# Side-chain swaps in a minibinder against an Actinoplanes thioesterase domain

The target was a thioesterase domain-containing protein from Actinoplanes utahensis: MTGNGDEGSDRAALSGVELLRAHVHAQDRPAHIGDLLNIRVVSIEEGSVVFELDAEPRFANYNRTLHGGLYATLLDSAMGCAAQSALAAGLTCTALEIKVNFVRTVPVDGRRLVAVGKVIHLGRQIVTVEGTVRDNEDRIVAHGTSTCLVTPAAL

The starting design was a 94-residue minibinder: SDEYRREARRIYRELLRLRKRVRRKIRYYRRRVRDGDGGDDDDDDDAFDLFFAEEYLKILEQVLREYKNVNDPAQFRKYRRKAKVLRKIARKYL

In silico complex, binder last:
Amino acid sequence: MTGNGDEGSDRAALSGVELLRAHVHAQDRPAHIGDLLNIRVVSIEEGSVVFELDAEPRFANYNRTLHGGLYATLLDSAMGCAAQSALAAGLTCTALEIKVNFVRTVPVDGRRLVAVGKVIHLGRQIVTVEGTVRDNEDRIVAHGTSTCLVTPAAL
Amino acid sequence: SDEYRREARRIYRELLRLRKRVRRKIRYYRRRVRDGDGGDDDDDDDAFDLFFAEEYLKILEQVLREYKNVNDPAQFRKYRRKAKVLRKIARKYL
Repeated sequence: MTGNGDEGSDRAALSGVELLRAHVHAQDRPAHIGDLLNIRVVSIEEGSVVFELDAEPRFANYNRTLHGGLYATLLDSAMGCAAQSALAAGLTCTALEIKVNFVRTVPVDGRRLVAVGKVIHLGRQIVTVEGTVRDNEDRIVAHGTSTCLVTPAAL
Repeated sequence: SDEYRREARRIYRELLRLRKRVRRKIRYYRRRVRDGDGGDDDDDDDAFDLFFAEEYLKILEQVLREYKNVNDPAQFRKYRRKAKVLRKIARKYL
């Protein structure tokens, strides 16, 4: 979530949560993996974000269940954005590691999955975050953690 | 009025001085990381501080190049905002 192009300087004073909300409403932003997977934003709050994804048939593995990579991508997005949403203007973060635990298989029948990313600890240089993915029956299907390094953002 | 141009030049000189200080800090941290006298958590902090300072310098130099010649008030307002953010970050991390 970095500002590029002619409007980048207007975004320089935006906090992480403000940047994420601005990104959601941007008309001409570059495509990203969330567009490819139709990851939708449910909410963005400081230190906490909620995303959703439909378990479409095209996301199947050989066993016709949701590919493990989809859980990982969804968790990484939710946790990374949660970390970003906690940062002051001019800062961003980069994941150093991510751990994903797969709990339950998901049929690729289009059912909705909800990912919640939350900050565990906001340090000066390190943000630790956690995430969960739940299915349409509110059952945990995956969860994880990540460690993010705080860096200066492009202005 | 040309008041914004004088202010832009003043900000530019301030950022040049900041660049000199950041370069000095990078040299200091590079020596500490290289020499790795070890034994406690301070060595890990030095590596993170070095990385942060190096990334900060890249961004500072980009801003200096972009705003070398400020030509209108809107450009000046963007510059002033970026400079303010850079100085605030420097106070907290550098």

The site on the target included strand residues Leu91, Ile126 and Leu149 to Pro152, loop residues Gly90, Arg124, Gln125 and Ala153 to Leu155, and helical Ser9 and Asp10. The binder met this largely nonpolar surface with its second and third helices, while its Asp49 and Arg81 formed salt bridges with the target's Arg124 and Asp10, respectively.

Structures and outcomes alike were computed, not measured, with each effect reflecting how a model judged the interface. Every trial altered the binder and was compared with the best design so far.

## Trial 1: Position 93

The swap p.Tyr93Gln left predicted binding essentially unchanged. At the end of the binder's third helix, tyrosine had rested against the target's Leu91 and Arg124 and hydrogen-bonded to the Arg124 backbone. Glutamine kept only a hydrogen bond from its own backbone to Arg124. The ring therefore seemed dispensable, but the starting design stayed in place.

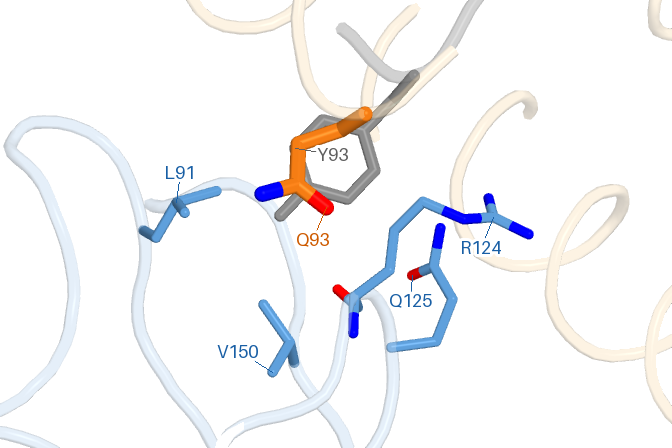
Close-up of p.Tyr93Gln, with the old side chain in gray, the new one in orange, and target Leu91, Arg124, Gln125 and Val150 in blue. Dashes in these pictures mark polar contacts in a single prediction; the description keeps to bonds found in a majority of the models.

## Trial 2: Position 48

With p.Phe48Leu, predicted affinity increased. Phenylalanine, in the second helix, had lain against the target's Gln125, Ile126 and Leu149. Leucine stayed on Ile126 and formed a hydrogen bond to Gln125 through its backbone. Elsewhere, binder Asp49 lost its hydrogen bond to Gln125, and binder Lys78 reached target Asp6. A smaller nonpolar side chain may have let the helix settle more comfortably. This became the best design so far.

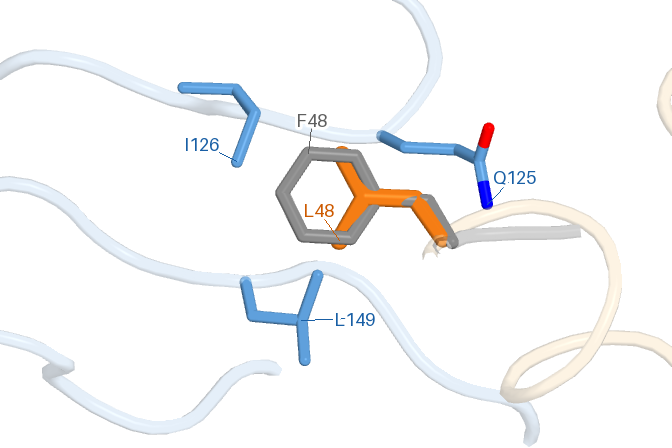
Close-up of p.Phe48Leu beside target Gln125, Ile126 and Leu149.

## Trial 3: Position 93

The p.Tyr93Ser variant was a poorer predicted binder. Serine made a backbone hydrogen bond to target Arg124 but gave up tyrosine's contact with the Leu91 and Arg124 side of the site. New contacts from binder Leu48 and Asp49 to target Gln125 did not compensate. Serine may have been too short to cover this surface, and tyrosine was retained.

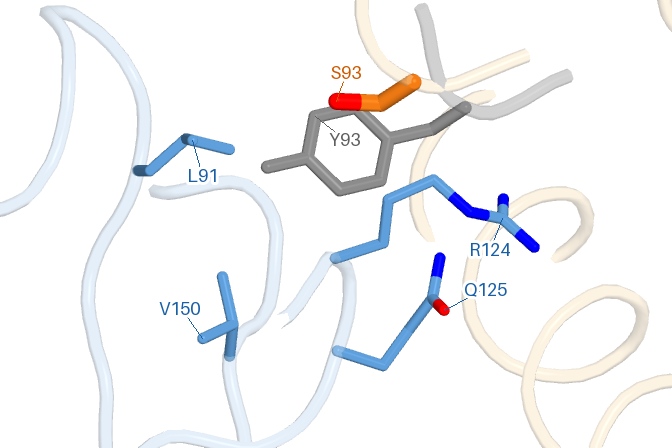
Close-up of p.Tyr93Ser near target Leu91, Arg124, Gln125 and Val150.

## Trial 4: Position 55

The swap p.Glu55Asp was predicted to destabilize the complex. Both acids touched target Pro152 from the second helix, so the contacts did not explain the loss. Aspartate favors helices less than glutamate does and holds its charge nearer the backbone, either of which could have mattered. Glu55 stayed.

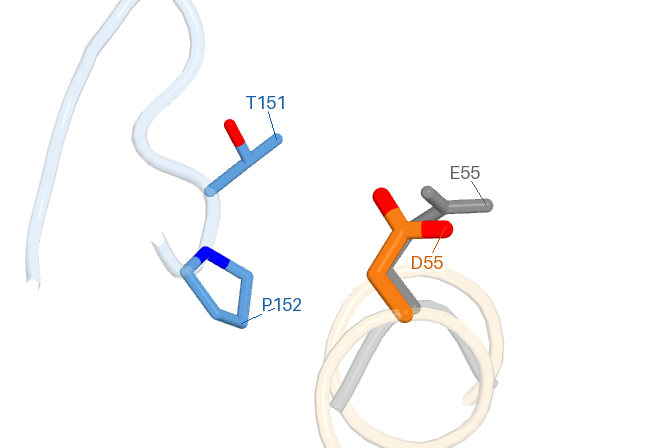
Close-up of p.Glu55Asp with target Thr151 and Pro152.

## Trial 5: Positions 48, 51 and 79

Together, p.Leu48Tyr + p.Phe51Trp + p.Tyr79Phe made little difference to predicted affinity. Binder Tyr48 exchanged target Ile126 for Leu149, leaned on Gln125 and hydrogen-bonded to the Val150 backbone. Binder Trp51 covered target Leu149 and Thr151, as phenylalanine had, and position 79 in the third helix stayed clear of the target. Binder Tyr56 and Lys78 lost touch with target Pro152 and Asp6, respectively. The larger side chains were accommodated, though gains and losses may have canceled, and none was kept.

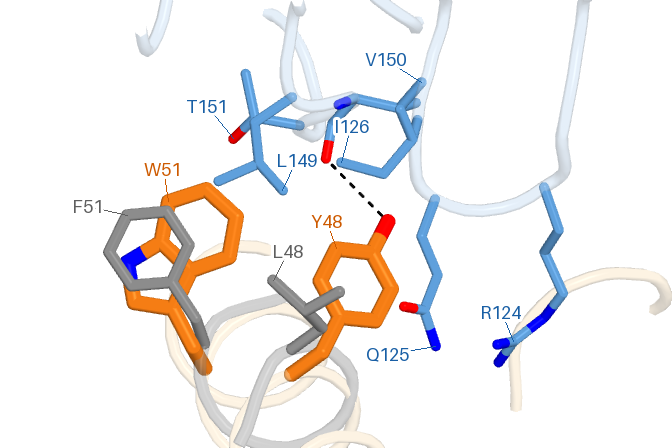
Close-up of p.Leu48Tyr + p.Phe51Trp against target Arg124 to Ile126 and Leu149 to Thr151.

## Trial 6: Position 78

Predicted binding held steady with p.Lys78Arg. This third-helix residue kept its positive charge but shifted from target Asp6 to Ser9, while binder Tyr93 picked up target Gln125. Neither partner of position 78 appeared to offer an advantage, and lysine remained.

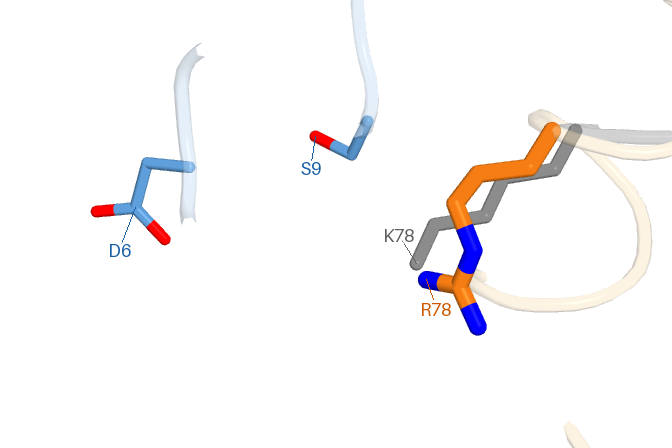
Close-up of p.Lys78Arg near target Asp6 and Ser9.

## Trial 7: Positions 52, 59 and 77

The combination p.Phe52Met + p.Ile59Ala + p.Arg77Phe sharply reduced predicted binding. The model could no longer place the binder reliably, so the new contacts were unknown. In the second helix, Phe52 had spanned target Leu91 and Val150 to Pro152, and Ile59 had lined target Pro152 to Leu155. Binder Arg77 had only grazed target Asp6. Losing a ring and a branched side chain from the nonpolar center was a plausible cause, but no single swap could be blamed. All were discarded.

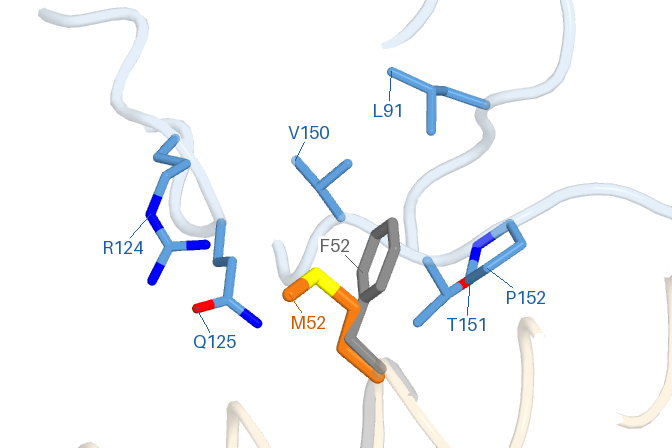
Close-up of p.Phe52Met, laid onto the earlier design's pose, with target Leu91, Arg124, Gln125 and Val150 to Pro152.

## Trial 8: Position 59

In silico, p.Ile59Val performed on a par with the best design so far. The shorter valine kept target Leu155 but no longer reached Pro152, Ala153 or Ala154, and binder Phe52 added a contact with target Gln125. Isoleucine's extra reach apparently contributed little, although it was left in place.

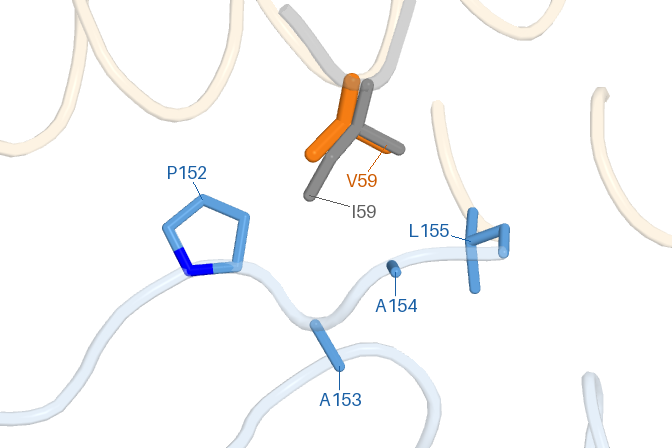
Close-up of p.Ile59Val along target Pro152 to Leu155.

## Trial 9: Positions 51, 62 and 89

The swaps p.Phe51Tyr + p.Gln62Lys + p.Ile89Val were predicted to stabilize the complex. Binder Tyr51 still lay on target Leu149 and Thr151, and Val89, in the third helix, still met target Gly90 and Leu91. Position 62, in the second helix, made no lasting contact before or after. Binder Asp49 regained its hydrogen bond to target Gln125, while binder Ile59 lost target Ala153. These small shifts did not reveal which swap helped, and all three were carried forward.

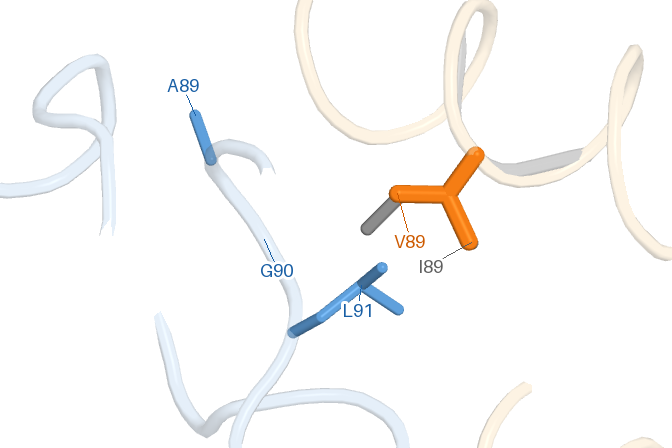
Close-up of p.Ile89Val beside target Ala89, Gly90 and Leu91.

## Trial 10: Position 55

Reversing a charge with p.Glu55Lys had no clear effect on predicted affinity. Lysine touched target Thr151 as well as Pro152, and binder Ile59 recovered target Ala153. Since those neighbors are uncharged, the carbon stem shared by lysine and glutamate probably mattered more than the tip. The swap was not adopted.

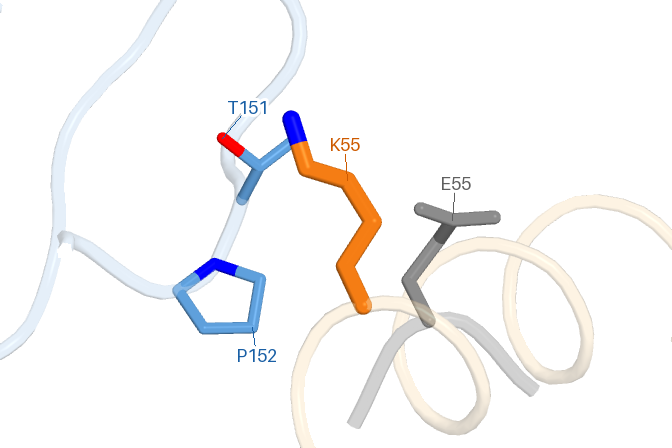
Close-up of p.Glu55Lys with target Thr151 and Pro152.

## Trial 11: Position 55

With p.Glu55Met, predicted binding was about the same. Methionine also added target Thr151 to the Pro152 contact. Acidic, basic and neutral residues had now served equally, whereas short aspartate had not, suggesting a need for length or helix compatibility. Glutamate was kept.

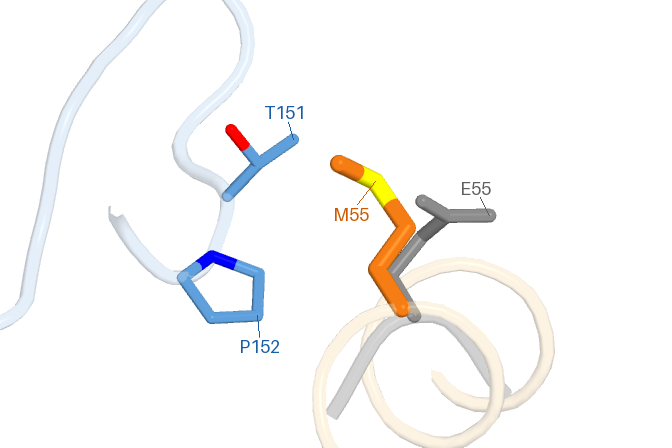
Close-up of p.Glu55Met with target Thr151 and Pro152.

## Trial 12: Positions 52, 56 and 86

The variant carrying p.Phe52Glu + p.Tyr56Gln + p.Leu86Met was a far poorer predicted binder. No dependable binding arrangement emerged. Binder Phe52 had covered target Leu91 and Val150 to Pro152, binder Tyr56 had adjoined Pro152, and binder Leu86 had held target Leu155. Replacing two rings with polar groups, one of them charged, would be costly on such a nonpolar patch, though the individual effects could not be separated. The set was dropped.

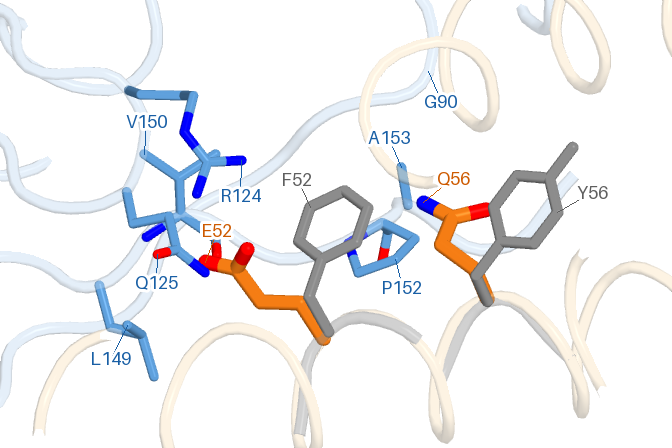
Close-up of p.Phe52Glu + p.Tyr56Gln, laid onto the earlier design's pose, with target residues including Gly90, Leu149, Val150 and Pro152.

## Trial 13: Position 86

On its own, p.Leu86Asn caused a steep fall in predicted affinity. The binder's placement became uncertain, leaving no new contacts to interpret. Leucine, in the third helix, had made a nonpolar contact with target Leu155. Asparagine is similar in size but polar and less suited to a helix, so it may have disturbed both that contact and the binder's fold. Leu86 stayed.

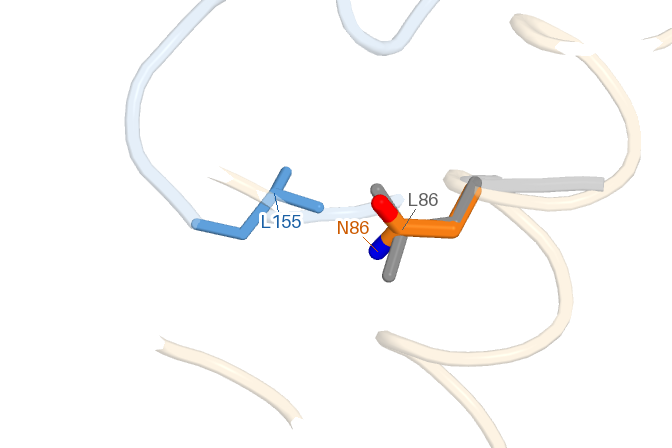
Close-up of p.Leu86Asn, laid onto the earlier design's pose, next to target Leu155.

## Trial 14: Position 52

The p.Phe52Trp variant underperformed in silico. Tryptophan kept target Thr151 and Pro152, reached Gln125 and hydrogen-bonded to the Val150 backbone, but lost phenylalanine's nonpolar contacts with Leu91 and Val150. The neighboring binder Tyr51 also came away from target Leu149 and Thr151. The larger ring probably disrupted a close fit, which small gains elsewhere did not repair. Phenylalanine was retained.

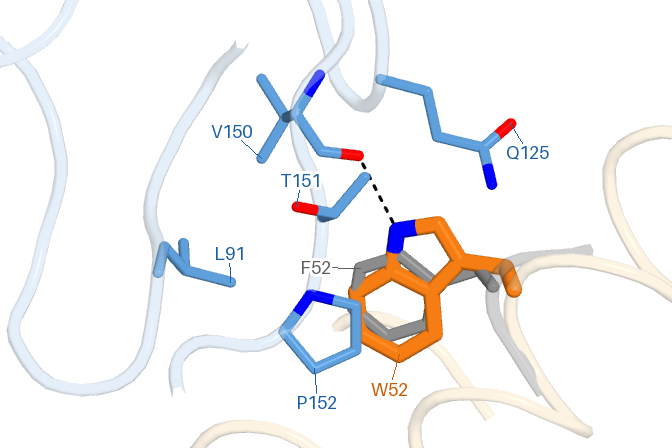
Close-up of p.Phe52Trp among target Leu91, Gln125 and Val150 to Pro152.

## Trial 15: Position 93

Predicted binding was greatly reduced by p.Tyr93Met. Tyrosine had touched target Leu91 and Arg124 and hydrogen-bonded to the Arg124 backbone, whereas methionine made no persistent contact. A side chain without a hydrogen-bonding tip seemed poorly suited to this partly polar edge, and the swap was rejected.

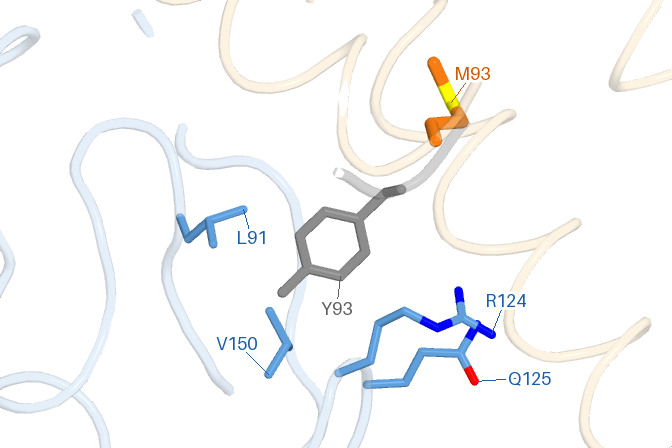
Close-up of p.Tyr93Met near target Leu91, Arg124, Gln125 and Val150.

## Trial 16: Position 86

Predicted affinity decreased with p.Leu86Trp. Tryptophan extended beyond target Leu155 to Pro152 and Ala153, and binder Val85 and Tyr93 gained contacts too, but binder Ile59 lost Leu155. The bulky ring may have crowded its neighbor, so a wider reach did not mean a better fit. Leucine remained.

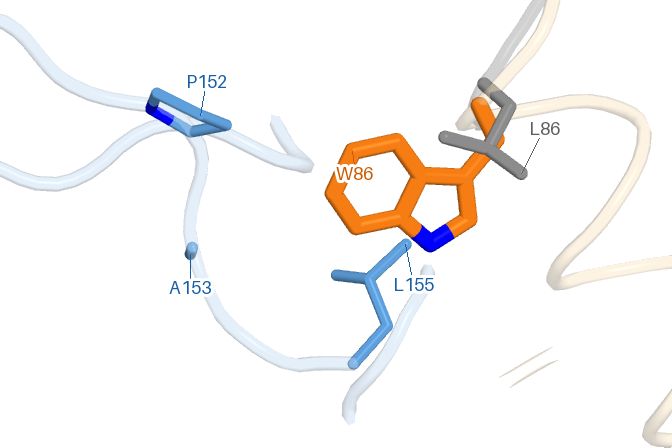
Close-up of p.Leu86Trp against target Pro152, Ala153 and Leu155.

## Trial 17: Position 93

The p.Tyr93Gln variant outperformed the best design so far in silico. Glutamine gave up tyrosine's contact with Arg124 on the target and its bond to that residue's backbone, but hydrogen-bonded to Arg124 through its own backbone. Unlike in trial 1, it also stayed against target Leu91. The swaps adopted since then, including the smaller Val89 beside Leu91, may have allowed this fit. Gln93 was carried forward.

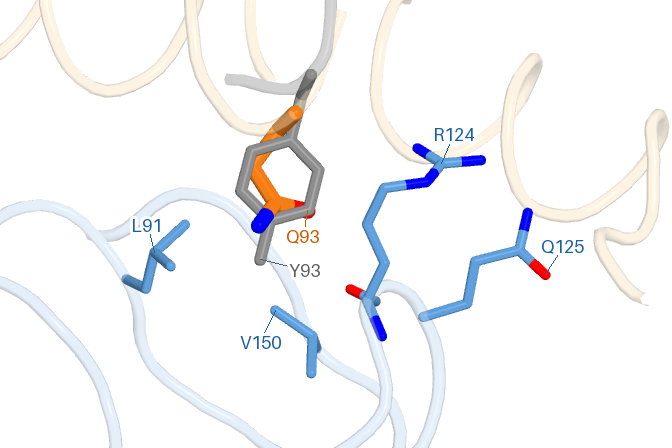
Close-up of p.Tyr93Gln with target Leu91, Arg124, Gln125 and Val150.

## Trial 18: Position 93

The swap p.Gln93Leu was predicted to destabilize the complex severely. Leucine lost both the contact with target Leu91 and the hydrogen bond to Arg124, and Asp44, in a binder loop, lost its salt bridge with Arg124. As with methionine, a nonpolar side chain appeared unable to hold this edge in place. Glutamine was kept.

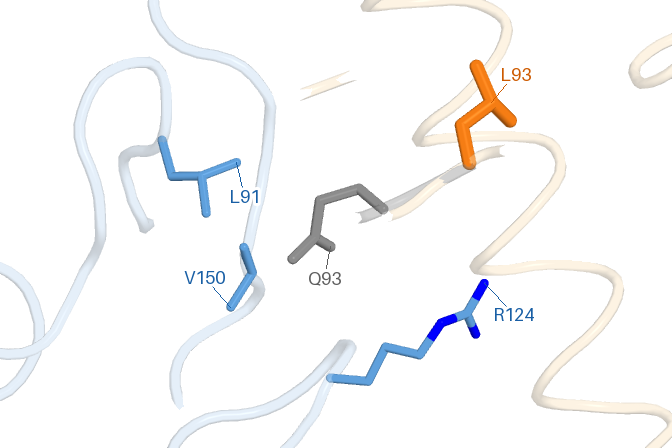
Close-up of p.Gln93Leu near target Leu91, Arg124 and Val150.

## The resulting design

The best design overall came from trial 17: SDEYRREARRIYRELLRLRKRVRRKIRYYRRRVRDGDGGDDDDDDDALDLYFAEEYLKILEKVLREYKNVNDPAQFRKYRRKAKVLRKVARKQL

It carried p.Phe48Leu + p.Phe51Tyr + p.Gln62Lys + p.Ile89Val + p.Tyr93Gln. Its predicted binding was much improved over the start, and its interface was modelled with confidence.

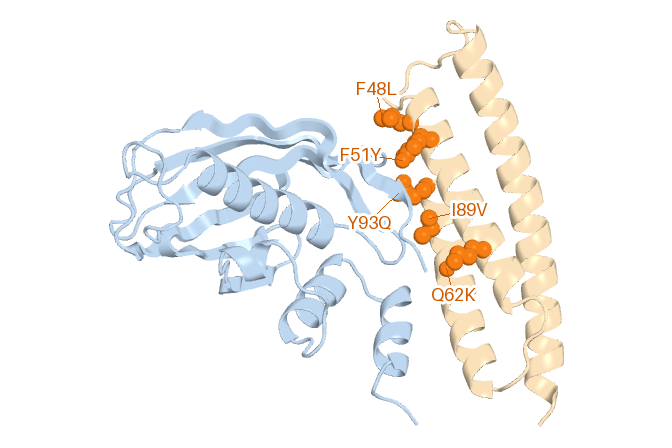
The whole final complex, with the target in pale blue, the binder in pale orange and side chains that differ from the start as orange spheres.

## What this target wants from a binder

The predictions favored a closely fitted nonpolar center. Binder Phe52 covered target Leu91 and Val150 to Pro152, while binder Leu86 joined Ile59 and Val85 around target Leu155. Tryptophan was disfavored at both 52 and 86, and asparagine strongly so at 86. Both combinations that removed Phe52 also fared very poorly.

Around this center, the predictions favored leucine over phenylalanine at binder position 48, near target Ile126. An aromatic residue at 51 suited target Leu149 and Thr151, and a small branched one at 89 suited target Gly90 and Leu91, although Tyr51 and Val89 were tested only together with Lys62. Position 59 tolerated valine, 78 accepted either lysine or arginine, and 55 accepted long side chains regardless of charge, but not aspartate.

At the rim, binder Asp44 and Asp49 paired with target Arg124, and binder Arg81 with target Asp10, though none of these was swapped. Beside Arg124, the predictions favored a side chain at binder position 93 that was polar yet long enough to reach target Leu91. Glutamine did best in the final setting and tyrosine was serviceable, while short serine and especially nonpolar methionine and leucine were the ones to avoid.